# Designing a minibinder for a Vibrionaceae transcriptional regulator

The target is a transcriptional regulator from Vibrionaceae, or possibly one domain of it.

Target sequence: MSSEGSKVSKYKVILRTVIEQRPSGIRQRLAEALGKNRSFISQISNPEYNTPIPFKHIPKIFDVCMFSDEQESQFLAAYTEAHPNRSALENKKVQMVHCSVSFPDMGSEKSNTAIKKAIQDYTKQLVATIETVKTP

Starting minibinder: NKKIKYNKADIFIIKTDDFYAVAVIIYDARTKKRSYVINVKPKKKNSKVEEAKAGYFKVDKKKGIATFIIRVNDKLYFLPLKESVQ

In silico complex, binder last:
């Protein structure tokens, strides 16, 4: 079986490619944002090094390096392949219910935004309720 | 042909060994943009929870996958959530 080390190069190639598309100084800016030095940035962005990228740094890397939505998705697919978590990657260990609700354009962006916000607020409240009630 | 524009909300209620979550993907028919949020509540007290929005990946013309990364302590969850084709 291939080791996790051989799979980390895949997401590091993606990171390096994005970094190379940015103005000079991007590595220093990233080091500062992460609270690390330039050597650390070299290690996480060089596919030849097996040092994994810690999960906690991923959101800041995406923001500072200005990953596109497609670049984020490609990186995370490769990251998951390199760092499988059995609980997250096995369908039988993640249970979910999905529903879809359509509603017509309410006649203005203001009205549509109000409904969007109401839905988002409800989902925050729903998760809080689930913890206290526990499903069987 | 003029057609009625519809916004769409795809809601996901999620249960894992370590947390519950509710996520939503909202398609705005006026802007043709999506917004994605997830709300996570760990099952075990004093759990450290970190959340990352990984973005939206289009699968075909009308649907895609909004992906979240959730870390609870030392366990990493990769949650690709597929919106419906309605």
């Amino acid at each position: 079986m291939s080791s996790e080390g051989s799979k980390v190069s895949k997401y590091k190639v993606i990171l390096r490619t994005v970094i190379e598309q940015r103005p000079s100084g991007i590595r220093q800016r990233l080091a500062e944002a992460l609270g690390k030095n330039r050597s650390f940035i070299s290690q996480i962005s060089n596919p030849e090094y097996n040092t994994p990228i810690p999960f906690k740094h991923i959101p800041k890397i995406f923001d500072v390096c200005m990953f596109s939505d497609e670049q984020e998705s490609q990186f995370l697919a490769a990251y998951t392949e390199a760092h499988p978590n059995r609980s997250a990657l096995e369908n039988k260990k993640v249970q979910m219910v999905h529903c879809s609700v359509s509603f017509p354009d309410m006649g203005s962006e203001k009205s549509n935004t109000a409904i969007k916000k109401a839905i988002q607020d409800y989902t925050k409240q729903l998760v809080a309720t689930i913890e206290t009630v526990k499903t069987p | 042909n003029k057609k009625i524009k519809y916004n769409k909300a795809d809601i996901f209620i999620i249960k894992t060994d370590d947390f519950y979550a509710v996520a939503v993907i909202i398609y705005d028919a006026r802007t043709k943009k999506r917004s994605y949020v997830i709300n996570v509540k760990p099952k075990k007290k004093n759990s450290k929870v970190e959340e990352a929005k990984a973005g939206y990946f289009k699968v075909d013309k009308k649907k895609g996958i909004a992906t979240f990364i959730i870390r609870v302590n030392d366990k990493l969850y990769f949650l690709p959530l597929k919106e419906s084709v309605q």

Every structure and every effect on binding described here comes from computation, with no laboratory measurement behind it.

## Round 1: A9S/K53R

Binder A9 pairs its backbone with target V101 and rests on I119, while binder K53 grazes target E72. What does A9S/K53R do?

The mutant is expected to be a weaker binder. S9 keeps alanine's contacts and R53 forms a salt bridge with target E72, but binder I26 leaves target I119. A hydroxyl may be unwelcome beside that hydrophobic residue, though either mutation could be responsible.

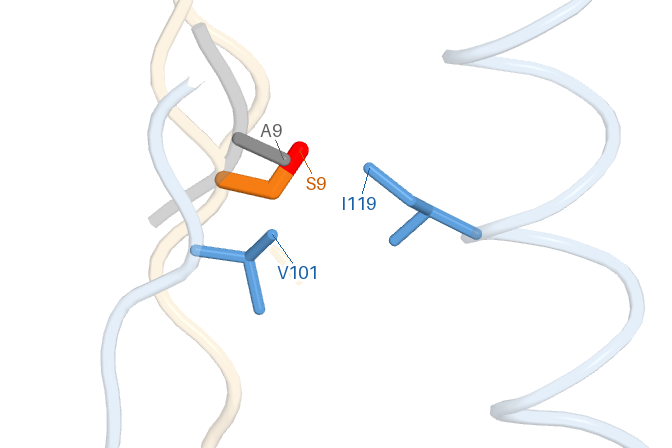
A9S beside target V101 and I119, with the old side chain gray, the new one orange and target residues blue. Only one of the repeated predictions is pictured each time, with dashes for its possible hydrogen bonds; the discussion ignores those that don't recur across predictions.

## Round 2: V24F/L76F

Binder V24 touches target T123, and binder L76 touches target F55. How does V24F/L76F fare?

By the model, it is less likely to bind. F24 adds target I119, and F76 adds target I58, P59, F62 and L76. However, binder I26 loses target I119 and Q120, so the ring at 24 may displace its neighbor.

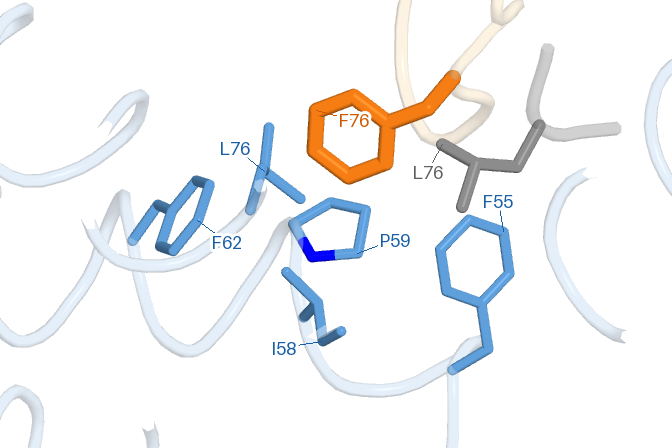
L76F near target F55, I58, P59, F62 and L76, with the old binder overlaid on the new pose.

## Round 3: K5F/A9T

Binder K5 makes a backbone hydrogen bond to target D105, and A9 lies against target V101 and I119. What follows from K5F/A9T?

A weaker binder is expected. Both positions keep their contacts, but binder I26 again leaves target I119. As with serine, a larger, polar residue at 9 may disturb the packing.

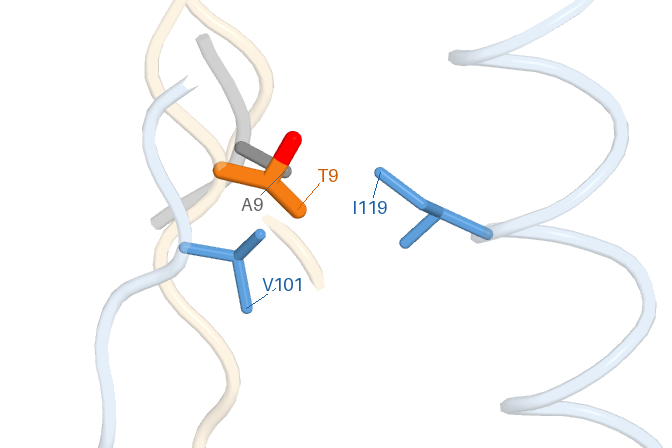
A9T with target V101 and I119.

## Round 4: F12Y/V24F

Binder F12 lies across target M96 and H98, and V24 meets target T123. What happens with F12Y/V24F?

The model makes binding less likely. Y12 keeps the same partners, while F24 moves to target I119 and Q120, both of which binder I26 loses. That repeated loss suggests crowding at 24.

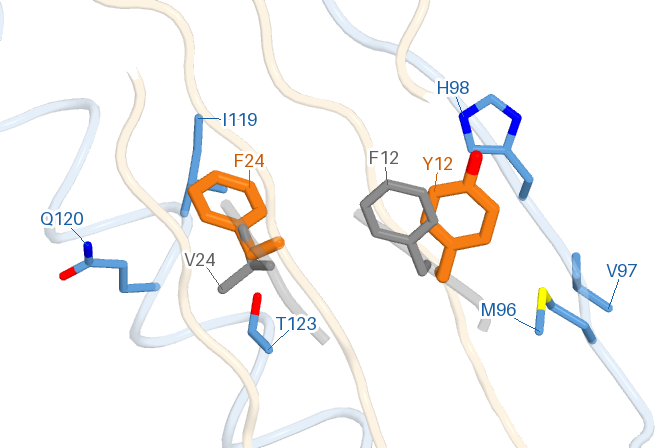
F12Y/V24F among target M96, V97, H98, I119, Q120 and T123.

## Round 5: V22T/I26F

Binder V22 contacts target T123, L126 and V127, and I26 contacts target K116, I119 and Q120, all on one helix. How does V22T/I26F compare?

Predicted binding is about the same, so the starting design stays. Both residues keep their partners, and T22 adds a hydrogen bond to the backbone of target T123. Threonine resembles valine in shape, and position 26 apparently has room for a ring.

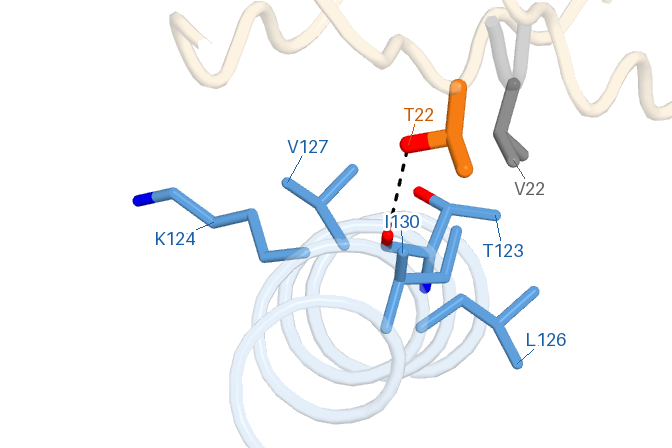
V22T beside target T123, K124, L126, V127 and I130.

## Round 6: L76I/L79H

Binder L76 leans on target F55, while L79 only brushes target V94. What comes of L76I/L79H?

This design is expected to bind more weakly. I76 adds target I58 and P59, and H79 takes up target M96, which binder L81 loses. With phenylalanine also faring poorly at 76, leucine's shape may suit that position, although neither replacement is tested alone.

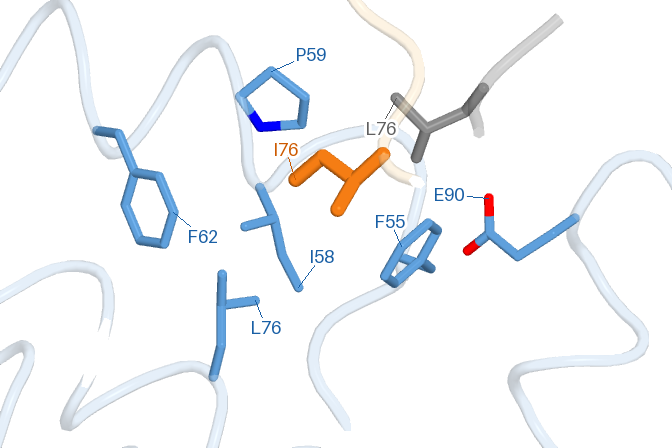
L76I near target F55, I58, P59, F62, L76 and E90, with the old binder overlaid on the new pose.

## Round 7: A54S/F57M

Binder A54 has no consistent partner, and F57 skims target S73. What is the effect of A54S/F57M?

The likelihood of binding hardly moves in the model, and the pair is not kept. Neither new residue holds onto the target, so these positions probably contribute little.

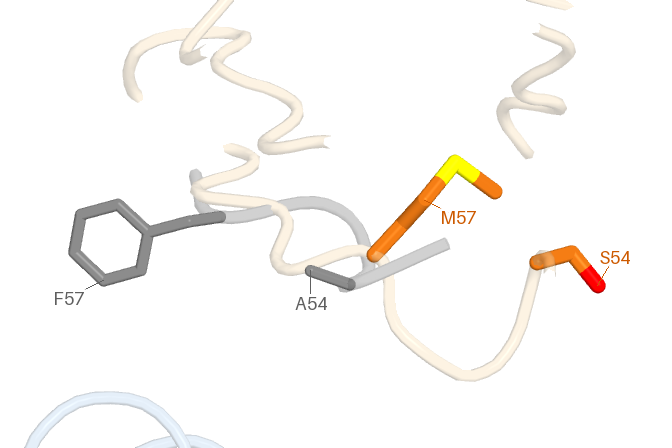
A54S/F57M with the old binder overlaid on the new pose and no target residue near enough to draw.

## Round 8: I69V/Y77N

Binder I69 sits against target F55 and L76, while Y77 makes glancing contact with target S87. Where does I69V/Y77N lead?

Expected binding is essentially unchanged, and the starting design remains. The shorter V69 loses both partners, while N77 meets target L89. The changes may offset each other, or both may be minor.

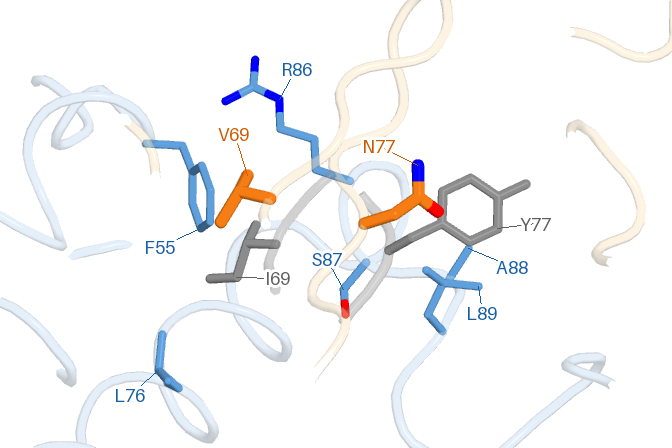
I69V/Y77N with target F55, L76, R86, S87, A88 and L89.

## Round 9: N39W/K58L

Binder N39 hydrogen-bonds to target T123 and touches K124 and V127, while binder K58 has no lasting contact. What does N39W/K58L bring?

It is expected to be a stronger binder and becomes the best design so far. W39 gives up the hydrogen bond but covers target Q120, T123, K124 and V127. L58 settles on target L76 and A77, and binder Y56 gains a hydrogen bond to target E72. Both mutations plausibly bury more nonpolar surface, though this round cannot divide the credit.

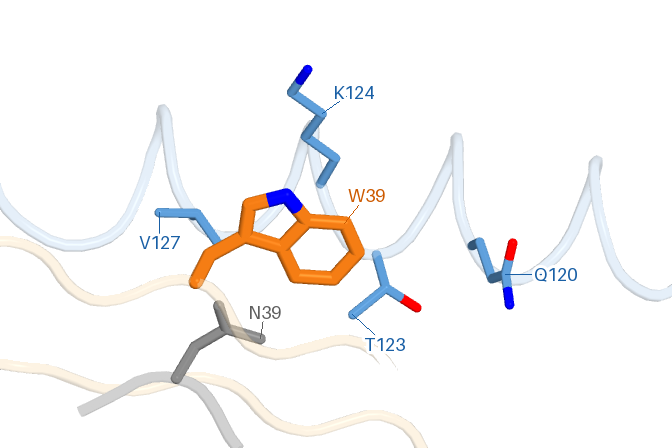
N39W against target Q120, T123, K124 and V127.

## Round 10: Y6W/S35N

In the best design so far, Y6 rests on target F103 and P104, and S35 has no regular partner. How does Y6W/S35N perform?

By the model, it is about as likely to bind, and it is set aside. W6 extends to target S102, N35 stays unengaged, and binder R30 loses target S108. The larger ring seems to fit without clear benefit.

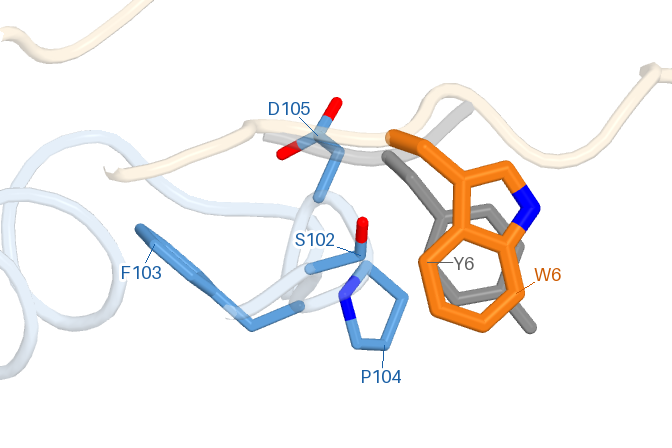
Y6W alongside target S102, F103, P104 and D105.

## Round 11: R30Q/L79F

Binder R30 forms a salt bridge with target D105 and touches S108, while binder L79 now contacts target M96. What results from R30Q/L79F?

Weaker binding is predicted. Q30 makes only a hydrogen bond to target D105. F79 stays on target M96, but neighboring binder F78 loses target R86. The missing positive charge could be costly, as could a ring at 79, where histidine also accompanied a decline.

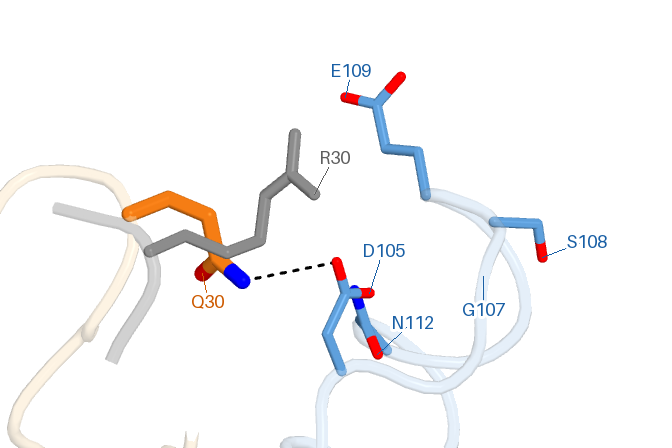
R30Q near target D105, G107, S108, E109 and N112.

## Round 12: I13L/Y56L

Binder I13 pairs with the backbone of target V97. Binder Y56 hydrogen-bonds to target E72 and lies along S73 and L76. How does I13L/Y56L turn out?

The model rates it less likely to bind. L13 keeps the pairing and adds target L126, but L56 loses all of tyrosine's contacts, and binder L58 leaves target L76 and A77. Tyrosine's reach and hydroxyl may anchor this patch.

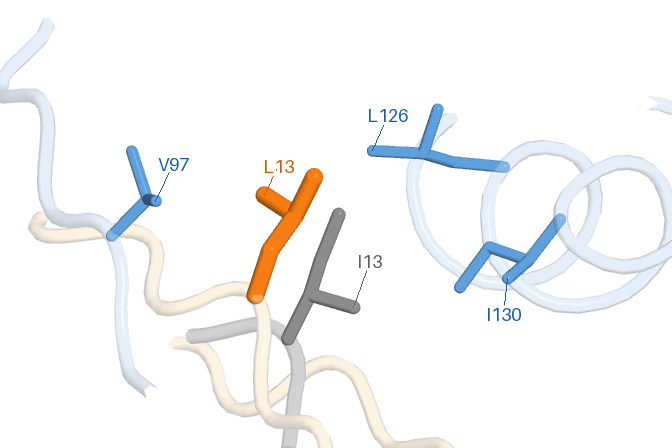
I13L with target V97, L126 and I130.

## Round 13: Y6W/I13V

Binder Y6 covers target F103 and P104, and I13 is paired with target V97. What about Y6W/I13V?

No real change in binding is expected, so the round 9 design stays. W6 again adds target S102, and V13 keeps the backbone bond. Valine, like isoleucine, is β-branched, which probably suits this strand.

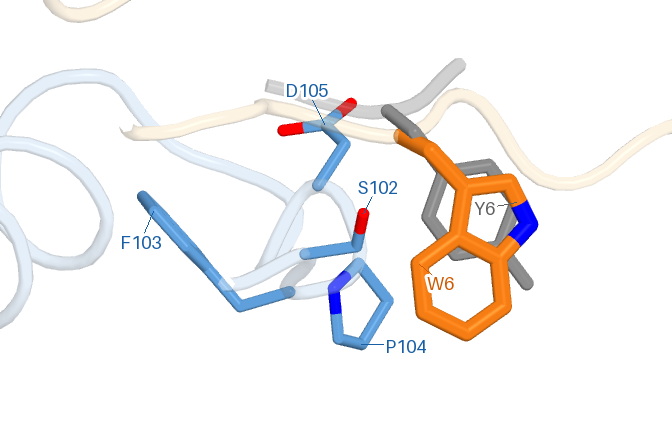
Y6W next to target S102, F103, P104 and D105.

## Round 14: Y6F/A9P

Binder Y6 contacts target F103 and P104, while A9 bonds to the backbone of target V101 and touches I119. What does Y6F/A9P do?

A far weaker binder is expected. F6 keeps its partners, and P9 retains a backbone bond while adding target F103, so the contacts do not explain the drop. Proline is the likelier cause, since it lacks an amide hydrogen and fits poorly within a paired strand.

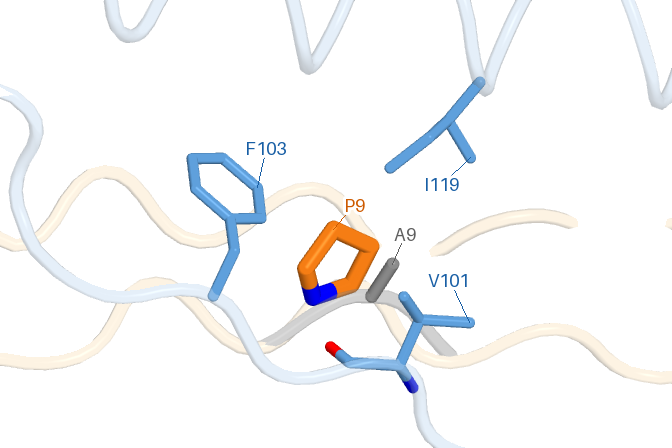
A9P among target V101, F103 and I119.

## Round 15: Y6W/K15I

Binder Y6 lies on target F103 and P104, and K15 meets target Q95 through both a backbone bond and packing. How does Y6W/K15I compare?

By the model, it is more likely to bind, making it the best design so far. W6 adds target S102, I15 keeps lysine's contacts, and binder K41 regains a salt bridge with target E131. Earlier pairs containing Y6W were neutral, which hints at K15I without isolating it. A β-branched residue may steady the end of the strand.

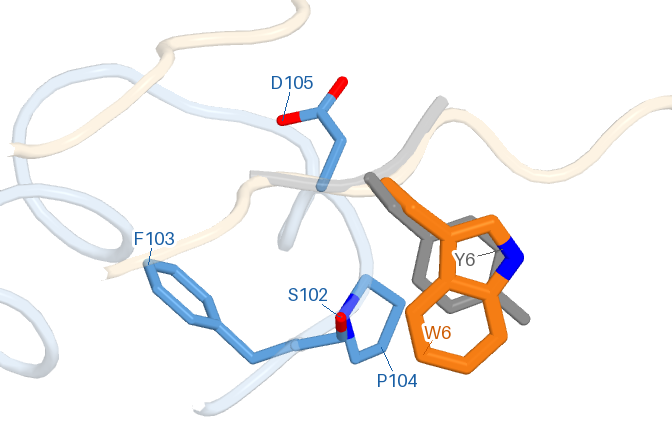
Y6W with target S102, F103, P104 and D105.

## Round 16: K5L/W39N

Binder K5 bonds to the backbone of target D105, and W39 spans target T123, K124 and V127. What happens with K5L/W39N?

The mutant is expected to be a weaker binder. L5 keeps its backbone bond. N39 restores the hydrogen bond to target T123 but no longer reaches V127, suggesting that one polar bond cannot replace tryptophan's broad face.

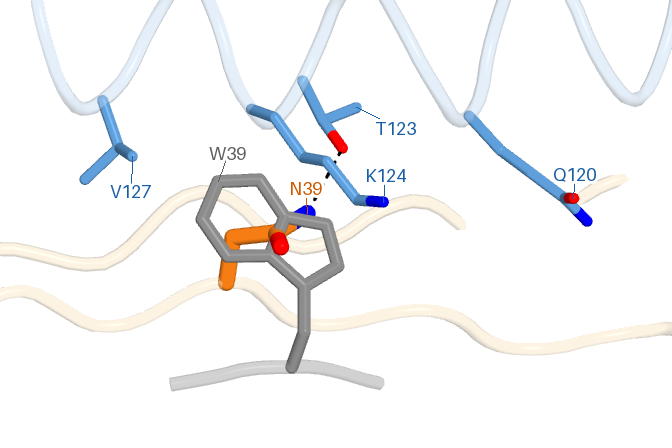
W39N beside target Q120, T123, K124 and V127.

## Round 17: I13L/W39N

Besides pairing with target V97, binder I13 now touches target L126, V127 and I130. Binder W39 covers target T123, K124 and V127. What follows from I13L/W39N?

Binding becomes less likely in the model. L13 keeps the pairing but packs only against target I130, and N39 again trades coverage for a hydrogen bond. Both lose target V127. Each mutation has now appeared in two declines, consistent with a preference for β-branching at 13 and a large ring at 39.

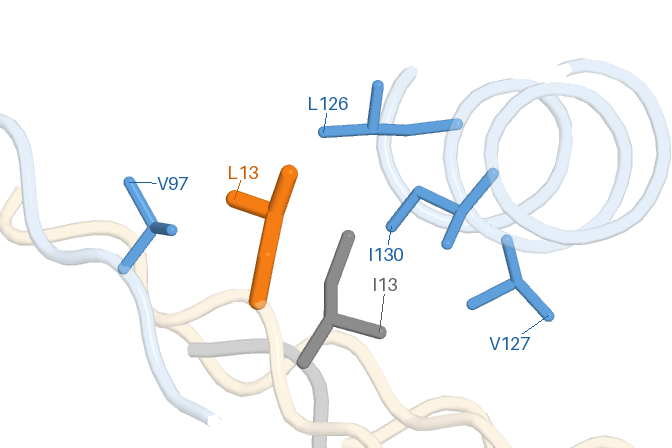
I13L near target V97, L126, V127 and I130.

## The resulting design

The best design overall comes from round 15 and carries Y6W/K15I/N39W/K58L. It is expected to be a stronger binder than the starting design, and its interface is predicted with confidence.

Final minibinder: NKKIKWNKADIFIIITDDFYAVAVIIYDARTKKRSYVIWVKPKKKNSKVEEAKAGYFLVDKKKGIATFIIRVNDKLYFLPLKESVQ

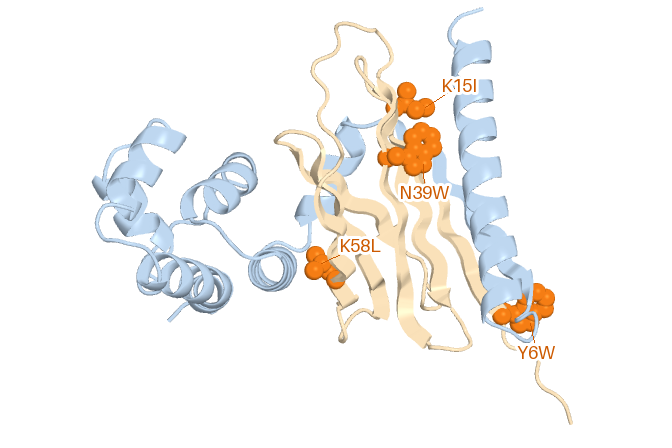
The final complex, with the target pale blue, the binder pale orange and side chains that differ from the start as orange spheres.

## What this target wants from a binder

The predictions favor a binder whose residues 5 to 15 pair, backbone to backbone, along target Q95 to D105. They favor an aromatic at 6 over target F103 and P104, alanine at 9 against target I119, and β-branched hydrophobic residues at 13 and probably 15.

Against the target helix from K116 to E131, they favor tryptophan at binder 39 and a compact valine at 24. On the target surface around F55 and E72 to A77, they favor binder Y56, L58 and L76, which supply nonpolar packing and a hydrogen bond to target E72. Arginine at binder 30 appears to suit the acidic target D105.

The predictions argue most strongly against proline at binder 9, and also against serine or threonine there, phenylalanine at 24, leucine at 13, asparagine at 39 and rings at 79. Because every mutation is tried with a partner, these preferences remain inferences. Extra contacts alone are a poor guide, since several designs that gain them are still expected to bind more weakly.